# Reading the interface of a minibinder for a Tc1-like transposase protein

The target is a Tc1-like transposase DDE domain-containing protein from Osteoglossocephalai, or possibly one domain of it: MEFEAEGAHHKFIFVDEAGFSLCKVRRRGRNIIGQRATVTVPGQRGANITMCAAISNDGVLCHIPTIGPYNTECLITFLDALKEILIPPEERGLLRPGMTLYVIIWDNVAFHHSRLVNEWFAAQPRIMMQFLPAYSPFLNPIEEFFSAWRWKVYDHRPYEQMPLLEAMNAGCLAIGAEDCQGWIRHARRYFPRCIARENIKCDVDENLWHNRQERMD

The starting binder has 71 residues: SQYEVLKEALENTDDIEYAHIVYLLLQKLVYMQKHGLLKKYLPKWDDITEEQKKEFKKLYKEKIKELKKQQ

Co-folded model of the target and the binder:
């Protein structure tokens, strides 16, 4: 069983946002004595910390933590940072044969296809979005990334050995390209079947109401 | 024309994922055109006609069928 390597013509980039709080106890698998994550951390109880991250076969491409509510402006800031990584300045505004096309794959929620987000993608000829099929979280390797990342953050002992945001950054840096490749290879076993059998939703003009719950509600 | 280059890319690929991504690109260009953005960001692209859009969708569906049979 061989995964096809990403060709020179396209790359998939998996993006998601995940909340983070040290006020909640985290476990590796299960809590044998009640608590494996043993740190009681003073602090940001009730505060929102959101990590937005992008992974690919090249590893963790971009990660930006945000304190406070995570709104569309925060998402656009993340996307701008990602664009700076993907598209060299001399290639901006160009679309020629042979240039790499980037496909951001993320879940189908209203936050990911608001008007401002759609306009951002329209300004990026070489960067497209693709929604995951409904009820298919197993297709998104970013879930494995967030799971591993949370454990690495706890291993850095935030507030005992370093500030929380520093530990969150160190957790991302501890995840190598080989980790991401393994998670992506597993998920990609299903991509050709999804394309051949079911729509991965990709029509931006017709996708304003792609959430099935919204259409049924 | 740029449309014919994109059409040729679809017709010549043996990679089902790339075929899908080329189709995504066409849909994005149609969206940009509908919202007056195509000439702004890609000034050398000609407008995509409704006939070309329908043709590309048909070719894409045929390509996906073809590549699925080969797998």
């Amino acid at each position: 069983m061989e995964f096809e390597a990403e060709g020179a013509h396209h790359k998939f980039i998996f993006v998601d946002e995940a909340g983070f709080s040290l006020c909640k106890v985290r476990r590796r698998g299960r809590n044998i004595i009640g608590q494996r994550a043993t740190v009681t951390v003073p602090g940001q109880r009730g505060a929102n910390i959101t990590m937005c991250a992008a992974i690919s076969n090249d590893g963790v491409l971009c990660h930006i933590p945000t304190i406070g509510p995570y709104n569309t402006e925060c998402l656009i800031t993340f996307l701008d940072a990602l664009k700076e990584i993907l598209i060299p300045p001399e290639e901006r505004g160009l679309l020629r044969p042979g240039m790499t096309l980037y496909v951001i794959i993320w879940d189908n929620v209203a936050f990911h296809h608001s008007r401002l987000v759609n306009e951002w993608f329209a300004a990026q000829p070489r960067i497209m979005m693709q929604f995951l099929p409904a009820y298919s979280p197993f297709l998104n390797p970013i879930e494995e990334f967030f799971s591993a990342w949370r454990w690495k953050v706890y291993d850095h002992r935030p507030y005992e050995q370093m500030p929380l945001l520093e530990a969150m950054n160190a957790g991302c840096l501890a995840i190598g390209a080989e980790d991401c490749q393994g998670w992506i290879r597993h998920a990609r076993r299903y991509f050709p079947r999804c394309i051949a059998r079911e729509n991965i939703k990709c029509d931006v003009d017709e996708n304003l109401w792609h959430n099935r719950q919204e259409r049924m509600d | 024309s740029q449309y014919e280059v994109l059409k040729e890319a679809l017709e010549n690929t043996d990679d089902i994922e790339y075929a899908h991504i080329v189709y995504l690109l066409l849909q994005k260009l149609v969206y940009m055109q509908k919202h007056g953005l195509l000439k702004k960001y890609l000034p050398k692209w000609d407008d995509i006609t409704e006939e070309q859009k329908k043709e590309f969708k048909k070719l894409y569906k045929e390509k996906i069928k073809e590549l699925k049979k080969q797998q």

The site spans target strands carrying H10, F12, L101, V103 and M128, bordered by loops around L95 and P125 and a helix bearing E119 and A122. The binder lays its second helix across this surface, with its other helices and loops contributing at the edges.

All structures and outcomes here are computed rather than measured, with each swap's effect inferred from a model's assessment of the interface. Every round starts from the incumbent, the best design so far.

## Helix 2 and the target's strands

Round 1 swaps L to F at position 24, in the middle of helix 2, where the leucine rests against target Q130. The variant ranks better and becomes the incumbent. F24 lies against target M128, and the binder shifts so that its V5 and L6 reach target L95. The larger side chain may favor a seating that brings helix 1 into play.

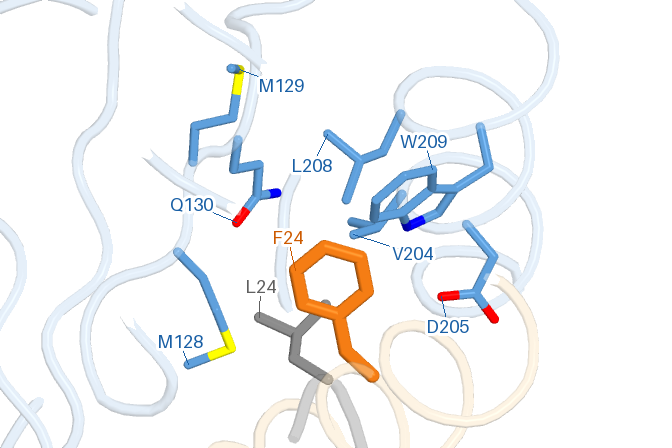
L to F at position 24, with the old side chain gray, the new one orange and target residues, including M128, Q130 and V204, blue. The close-ups each come from a single predicted structure, whose polar contacts are dashed; the text goes by what most predictions agree on, which may be fewer bonds.

Round 2 combines E to Y at position 17, Y to Q at 18, F to R at 24 and Y to S at 31. E17 has a salt bridge to target R188 and a hydrogen bond to target H10. Y18 touches target H9, H10 and L101, while F24 and Y31 meet target M128 and W209, respectively. Computed binding goes down sharply. Y17 makes neither of the glutamate's polar interactions and Q18 loses target L101, although R24 gains hydrogen bonds. The missing salt bridge is a plausible cost, but no swap is isolated.

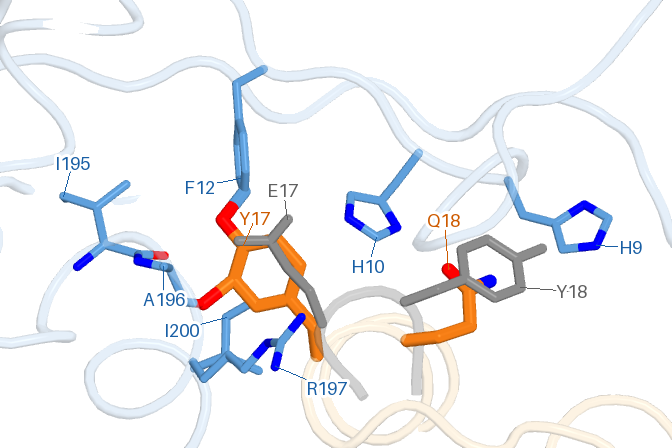
E to Y at position 17 and Y to Q at 18, near target H9, H10, F12 and I200.

Round 3 swaps H to K at position 20, where the histidine only grazes target R197. The result is a poorer predicted binder. K20 brushes the start of the target chain, and in the altered pose E17 loses target H10, F12 and R188. The cost probably lies in disturbing that neighbor.

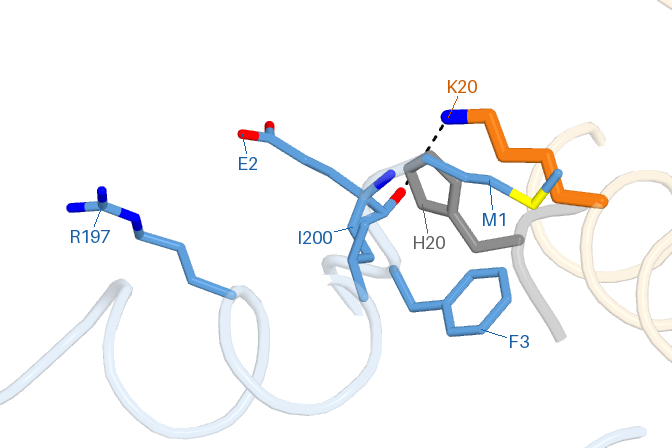
H to K at position 20, with target M1, E2, F3 and R197.

Round 4 brings D to S at position 15, F to M at 24, L to N at 25 and Y to V at 41. D15 skims target H10, F24 meets target M128, L25 sits among target L95, L101 and M128, and Y41 covers target E119, A122 and A123. The variant ranks far worse and cannot be placed reliably on the target. A polar asparagine in hydrophobic surroundings is a reasonable suspect, though the other swaps may share the blame.

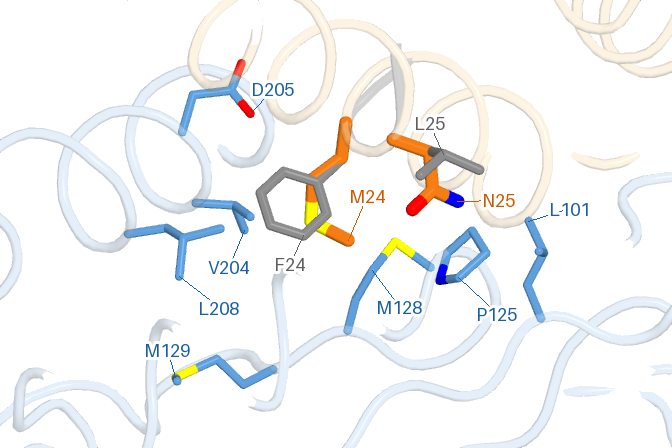
F to M at position 24 and L to N at 25, laid onto the earlier pose beside target L101, P125 and M128.

## Around target A122 and P125

Round 5 pairs M to A at position 32 with Y to G at 60. M32 touches target A122, while Y60, in helix 4, has no consistent target partner. Computed binding goes up, and both swaps are carried forward. A32 still meets target A122, and the binder resettles with K28 against target F121 and A122. A smaller residue at 32 may allow a closer approach, but its effect cannot be separated from that of G60.

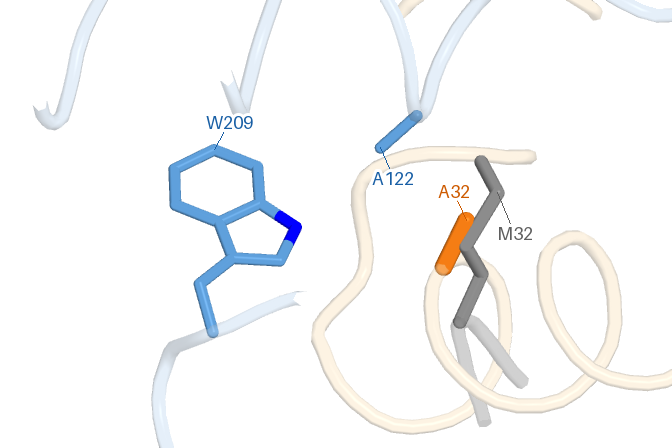
M to A at position 32, beside target A122 and W209.

Round 6 swaps K to L at position 28. This helix 2 lysine donates hydrogen bonds to the backbone of target F121, Q124 and I127. The variant is a much poorer predicted binder, with no dependable placement. Leucine can mimic the lysine's hydrocarbon stem but has no amino group, so it would probably leave those backbone carbonyls without a partner.

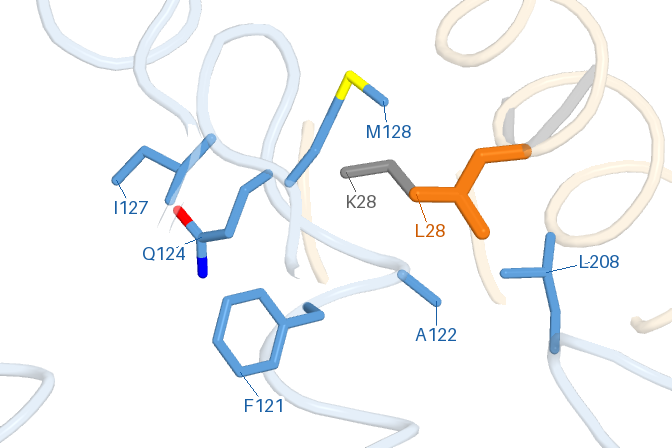
K to L at position 28, laid onto the earlier pose near target F121, Q124 and I127.

Round 7 swaps L to V at position 42, a loop residue touching target G93 and P125. The design ranks far worse, and its binding geometry is uncertain. Valine is shorter and branches closer to the backbone, so it may miss the target or alter the loop's shape.

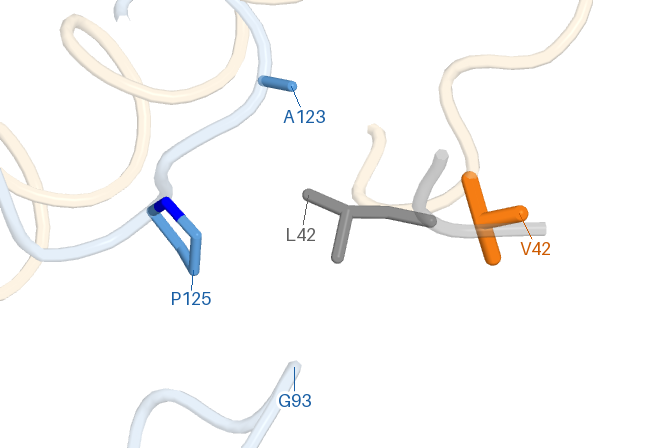
L to V at position 42, laid onto the earlier pose near target G93, A123 and P125.

## The patch at target H10 and F12

Round 8 swaps I to M at position 21, where the isoleucine nestles among target H10, F12, L101, V103 and M128. Computed binding goes down steeply, leaving no trustworthy contacts to inspect. Both residues are hydrophobic, which suggests that this spot prefers isoleucine's compact, branched shape to a long, flexible chain.

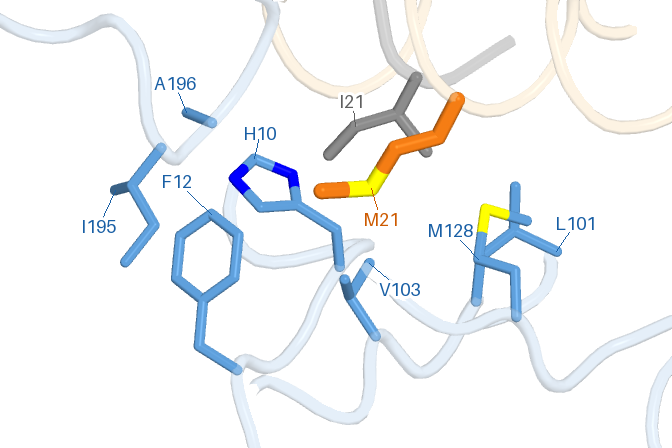
I to M at position 21, among target H10, F12, L101, V103 and M128.

Round 9 swaps E to K at position 17, changing only the glutamate that engages target H10, F12 and R188. This is a far poorer predicted binder, and the model finds no convincing arrangement for it. Reversing the charge would replace attraction to target R188 with repulsion, supporting the suspicion raised in round 2.

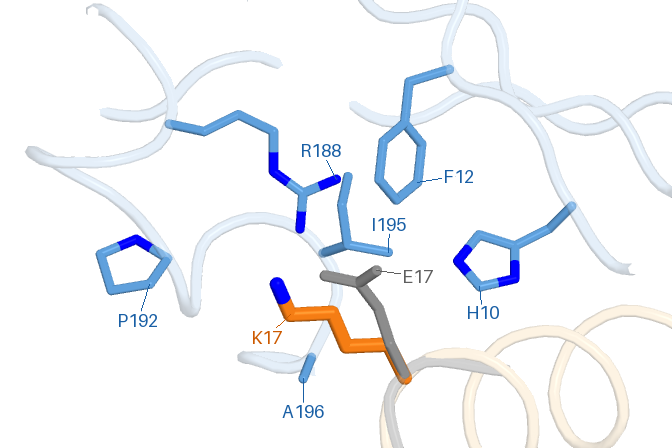
E to K at position 17, laid onto the earlier pose beside target H10, F12 and R188.

## The surface around target L95 and L101

Round 10 combines Q to W at position 2 with W to V at 45. Q2 only skirts target L95, whereas W45 lies against target L95 and P125 and hydrogen-bonds to the backbone of target G93. The pair ranks worse. V45 makes no lasting contact, and W2 picks up target L95 and P125 without the hydrogen bond. A tryptophan supplied from helix 1 seems an incomplete substitute for the one in the loop.

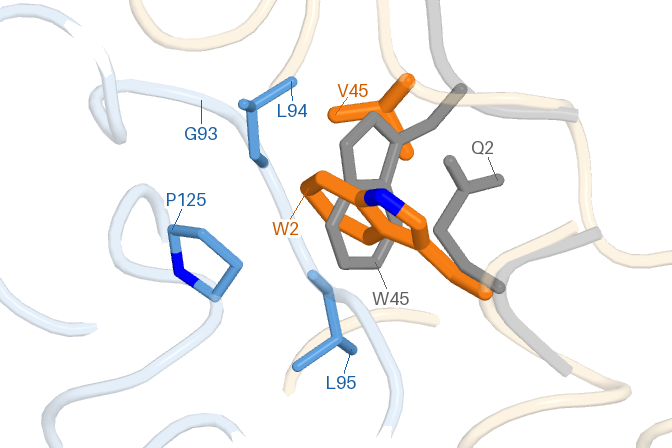
Q to W at position 2 and W to V at 45, around target G93, L95 and P125.

Round 11 swaps L to V at position 25, whose leucine now touches target L101, P125 and M128. Computed binding goes down a long way, and the complex is not reliably modelled. Valine keeps the hydrophobic character but probably lacks the reach, and it is also less suited to a helix.

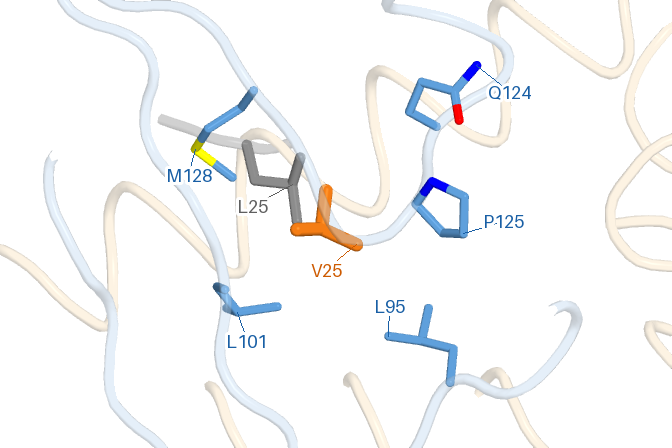
L to V at position 25, with target L95, L101, P125 and M128.

Round 12 swaps A to M at position 9, a helix 1 site with no regular target contact. The variant is a better predicted binder and takes over as incumbent. M9 reaches target L95 and L101, and as the binder moves, its E8 meets target P97, though contacts with target W209 are lost. The longer side chain appears to cover hydrophobic surface that alanine cannot reach.

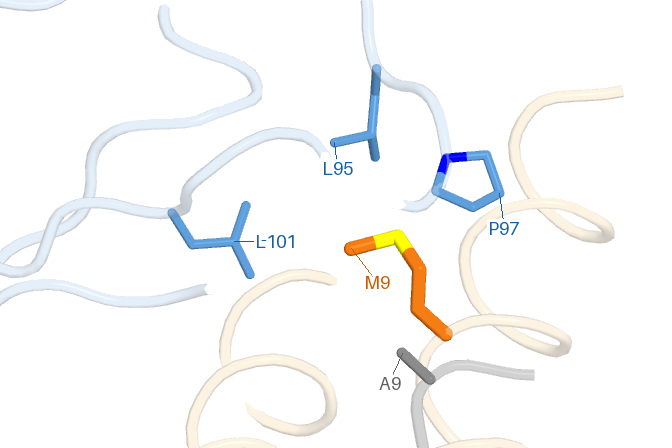
A to M at position 9, beside target L95, P97 and L101.

## Target M128 and the neighboring helix

Round 13 combines H to K at position 20, F to M at 24, L to F at 25 and L to F at 29. In the incumbent, H20 hydrogen-bonds to target N199, F24 touches target M128, L25 touches target L101, and L29 has no stable target partner. The combination ranks better, and all four swaps are kept.

In the adjusted pose, F25 spreads over target L101, R126, I127 and M128, while F29 reaches target P125. M24 meets target M128 and L208, and K20 meets target I200. Broader hydrophobic coverage may explain the gain, but no single swap earns the credit. K20 and M24 both appeared in poorer variants, so their effects may depend on context or be outweighed here.

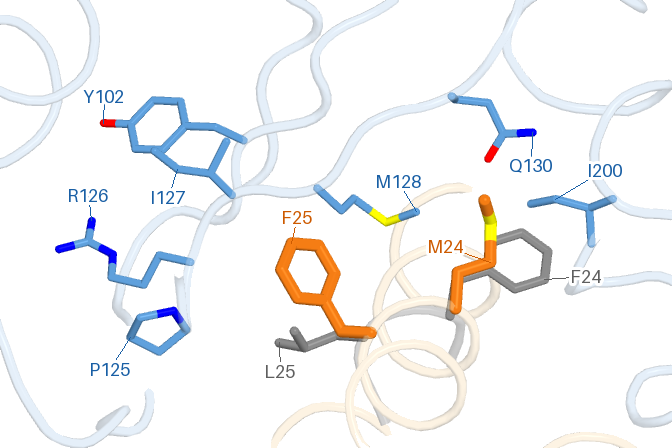
L to F at position 25 and F to M at 24, near target R126, I127 and M128.

Round 14 swaps L to Y at position 37, where helix 3 meets target E119 and A122. Computed binding is essentially unchanged, and the incumbent stays. Y37 touches the same residues, while contacts elsewhere are both gained and lost. This edge position seems to accept a ring without profiting from it.

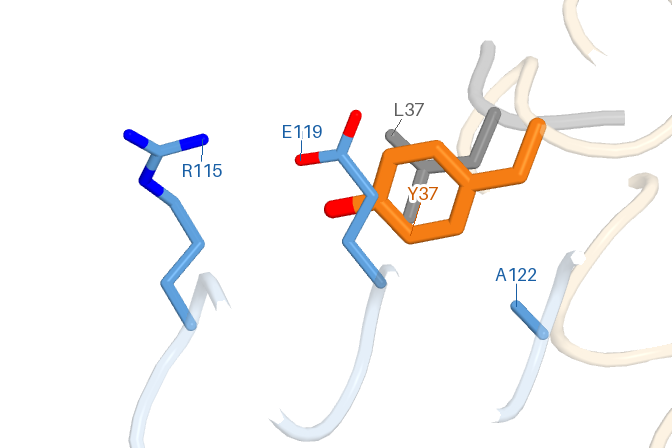
L to Y at position 37, beside target R115, E119 and A122.

Round 15 swaps K to S at position 28. Here the lysine bonds to the backbone of target F121 and Q124 and leans on target M128. The variant ranks worse. S28 makes only glancing contact with target M128, and its hydroxyl probably sits too far from the target backbone to replace the lysine's hydrogen bonds.

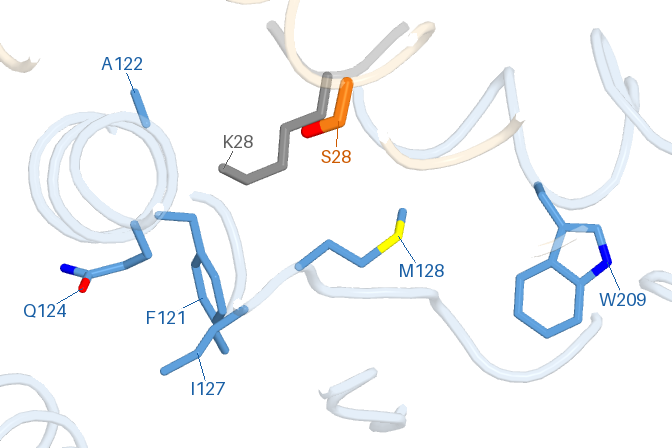
K to S at position 28, with target F121, Q124 and M128.

Round 16 pairs F to Y at position 25 with K to A at 28. F25 lies against target L101 and R126 through M128, and K28 bonds to target F121 and Q124. Computed binding goes down greatly, with no credible pose to examine. Alanine cannot supply the lysine's bonds, and tyrosine may bury an unpaired hydroxyl, but their shares of the loss are unknown.

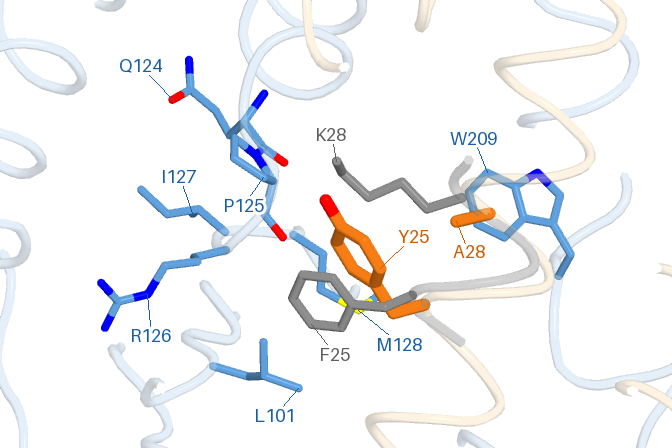
F to Y at position 25 and K to A at 28, laid onto the earlier pose near target L101, Q124 and M128.

## The whole interface

The best design is the incumbent from round 13, a far better predicted binder than the start, with a confidently modelled interface: SQYEVLKEMLENTDDIEYAKIVYMFLQKFVYAQKHGLLKKYLPKWDDITEEQKKEFKKLGKEKIKELKKQQ

It differs from the start in carrying M9, K20, M24, F25, F29, A32 and G60.

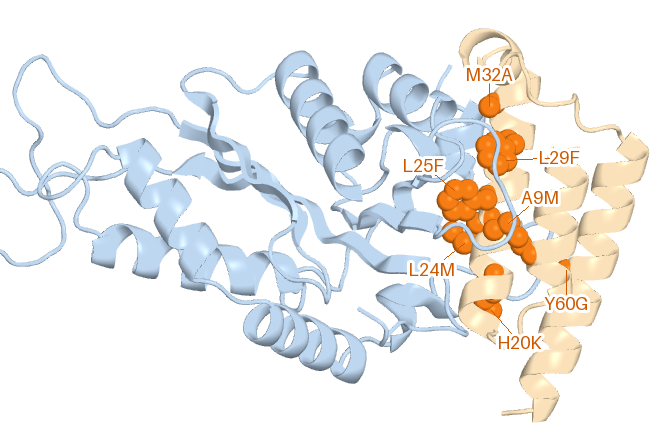
The whole final complex, with the target pale blue, the binder pale orange and side chains that differ from the start as orange spheres.

The predictions favor a hydrophobic face on helix 2, held between two charged residues: glutamate at binder position 17 for target R188 and H10, and lysine at 28 for the target backbone around F121 and Q124. Between them, they favor isoleucine at 21 and a substantial nonpolar residue at 25, either leucine or phenylalanine. Phenylalanine outranks leucine at 24, while M24, F25, F29 and A32 have support only in combinations.

Around that core, the predictions favor methionine at binder position 9 to cover target L95 and L101, leucine at 42 and, on less direct evidence, tryptophan at 45. Position 37 accepts leucine or tyrosine. The changes to avoid are reversing the charge at 17, removing the long hydrogen-bond donor at 28, shortening 25 or 42 to valine, and putting methionine at 21. Against this target, predicted binding appears to depend on a side chain's shape and reach as well as its hydrophobicity.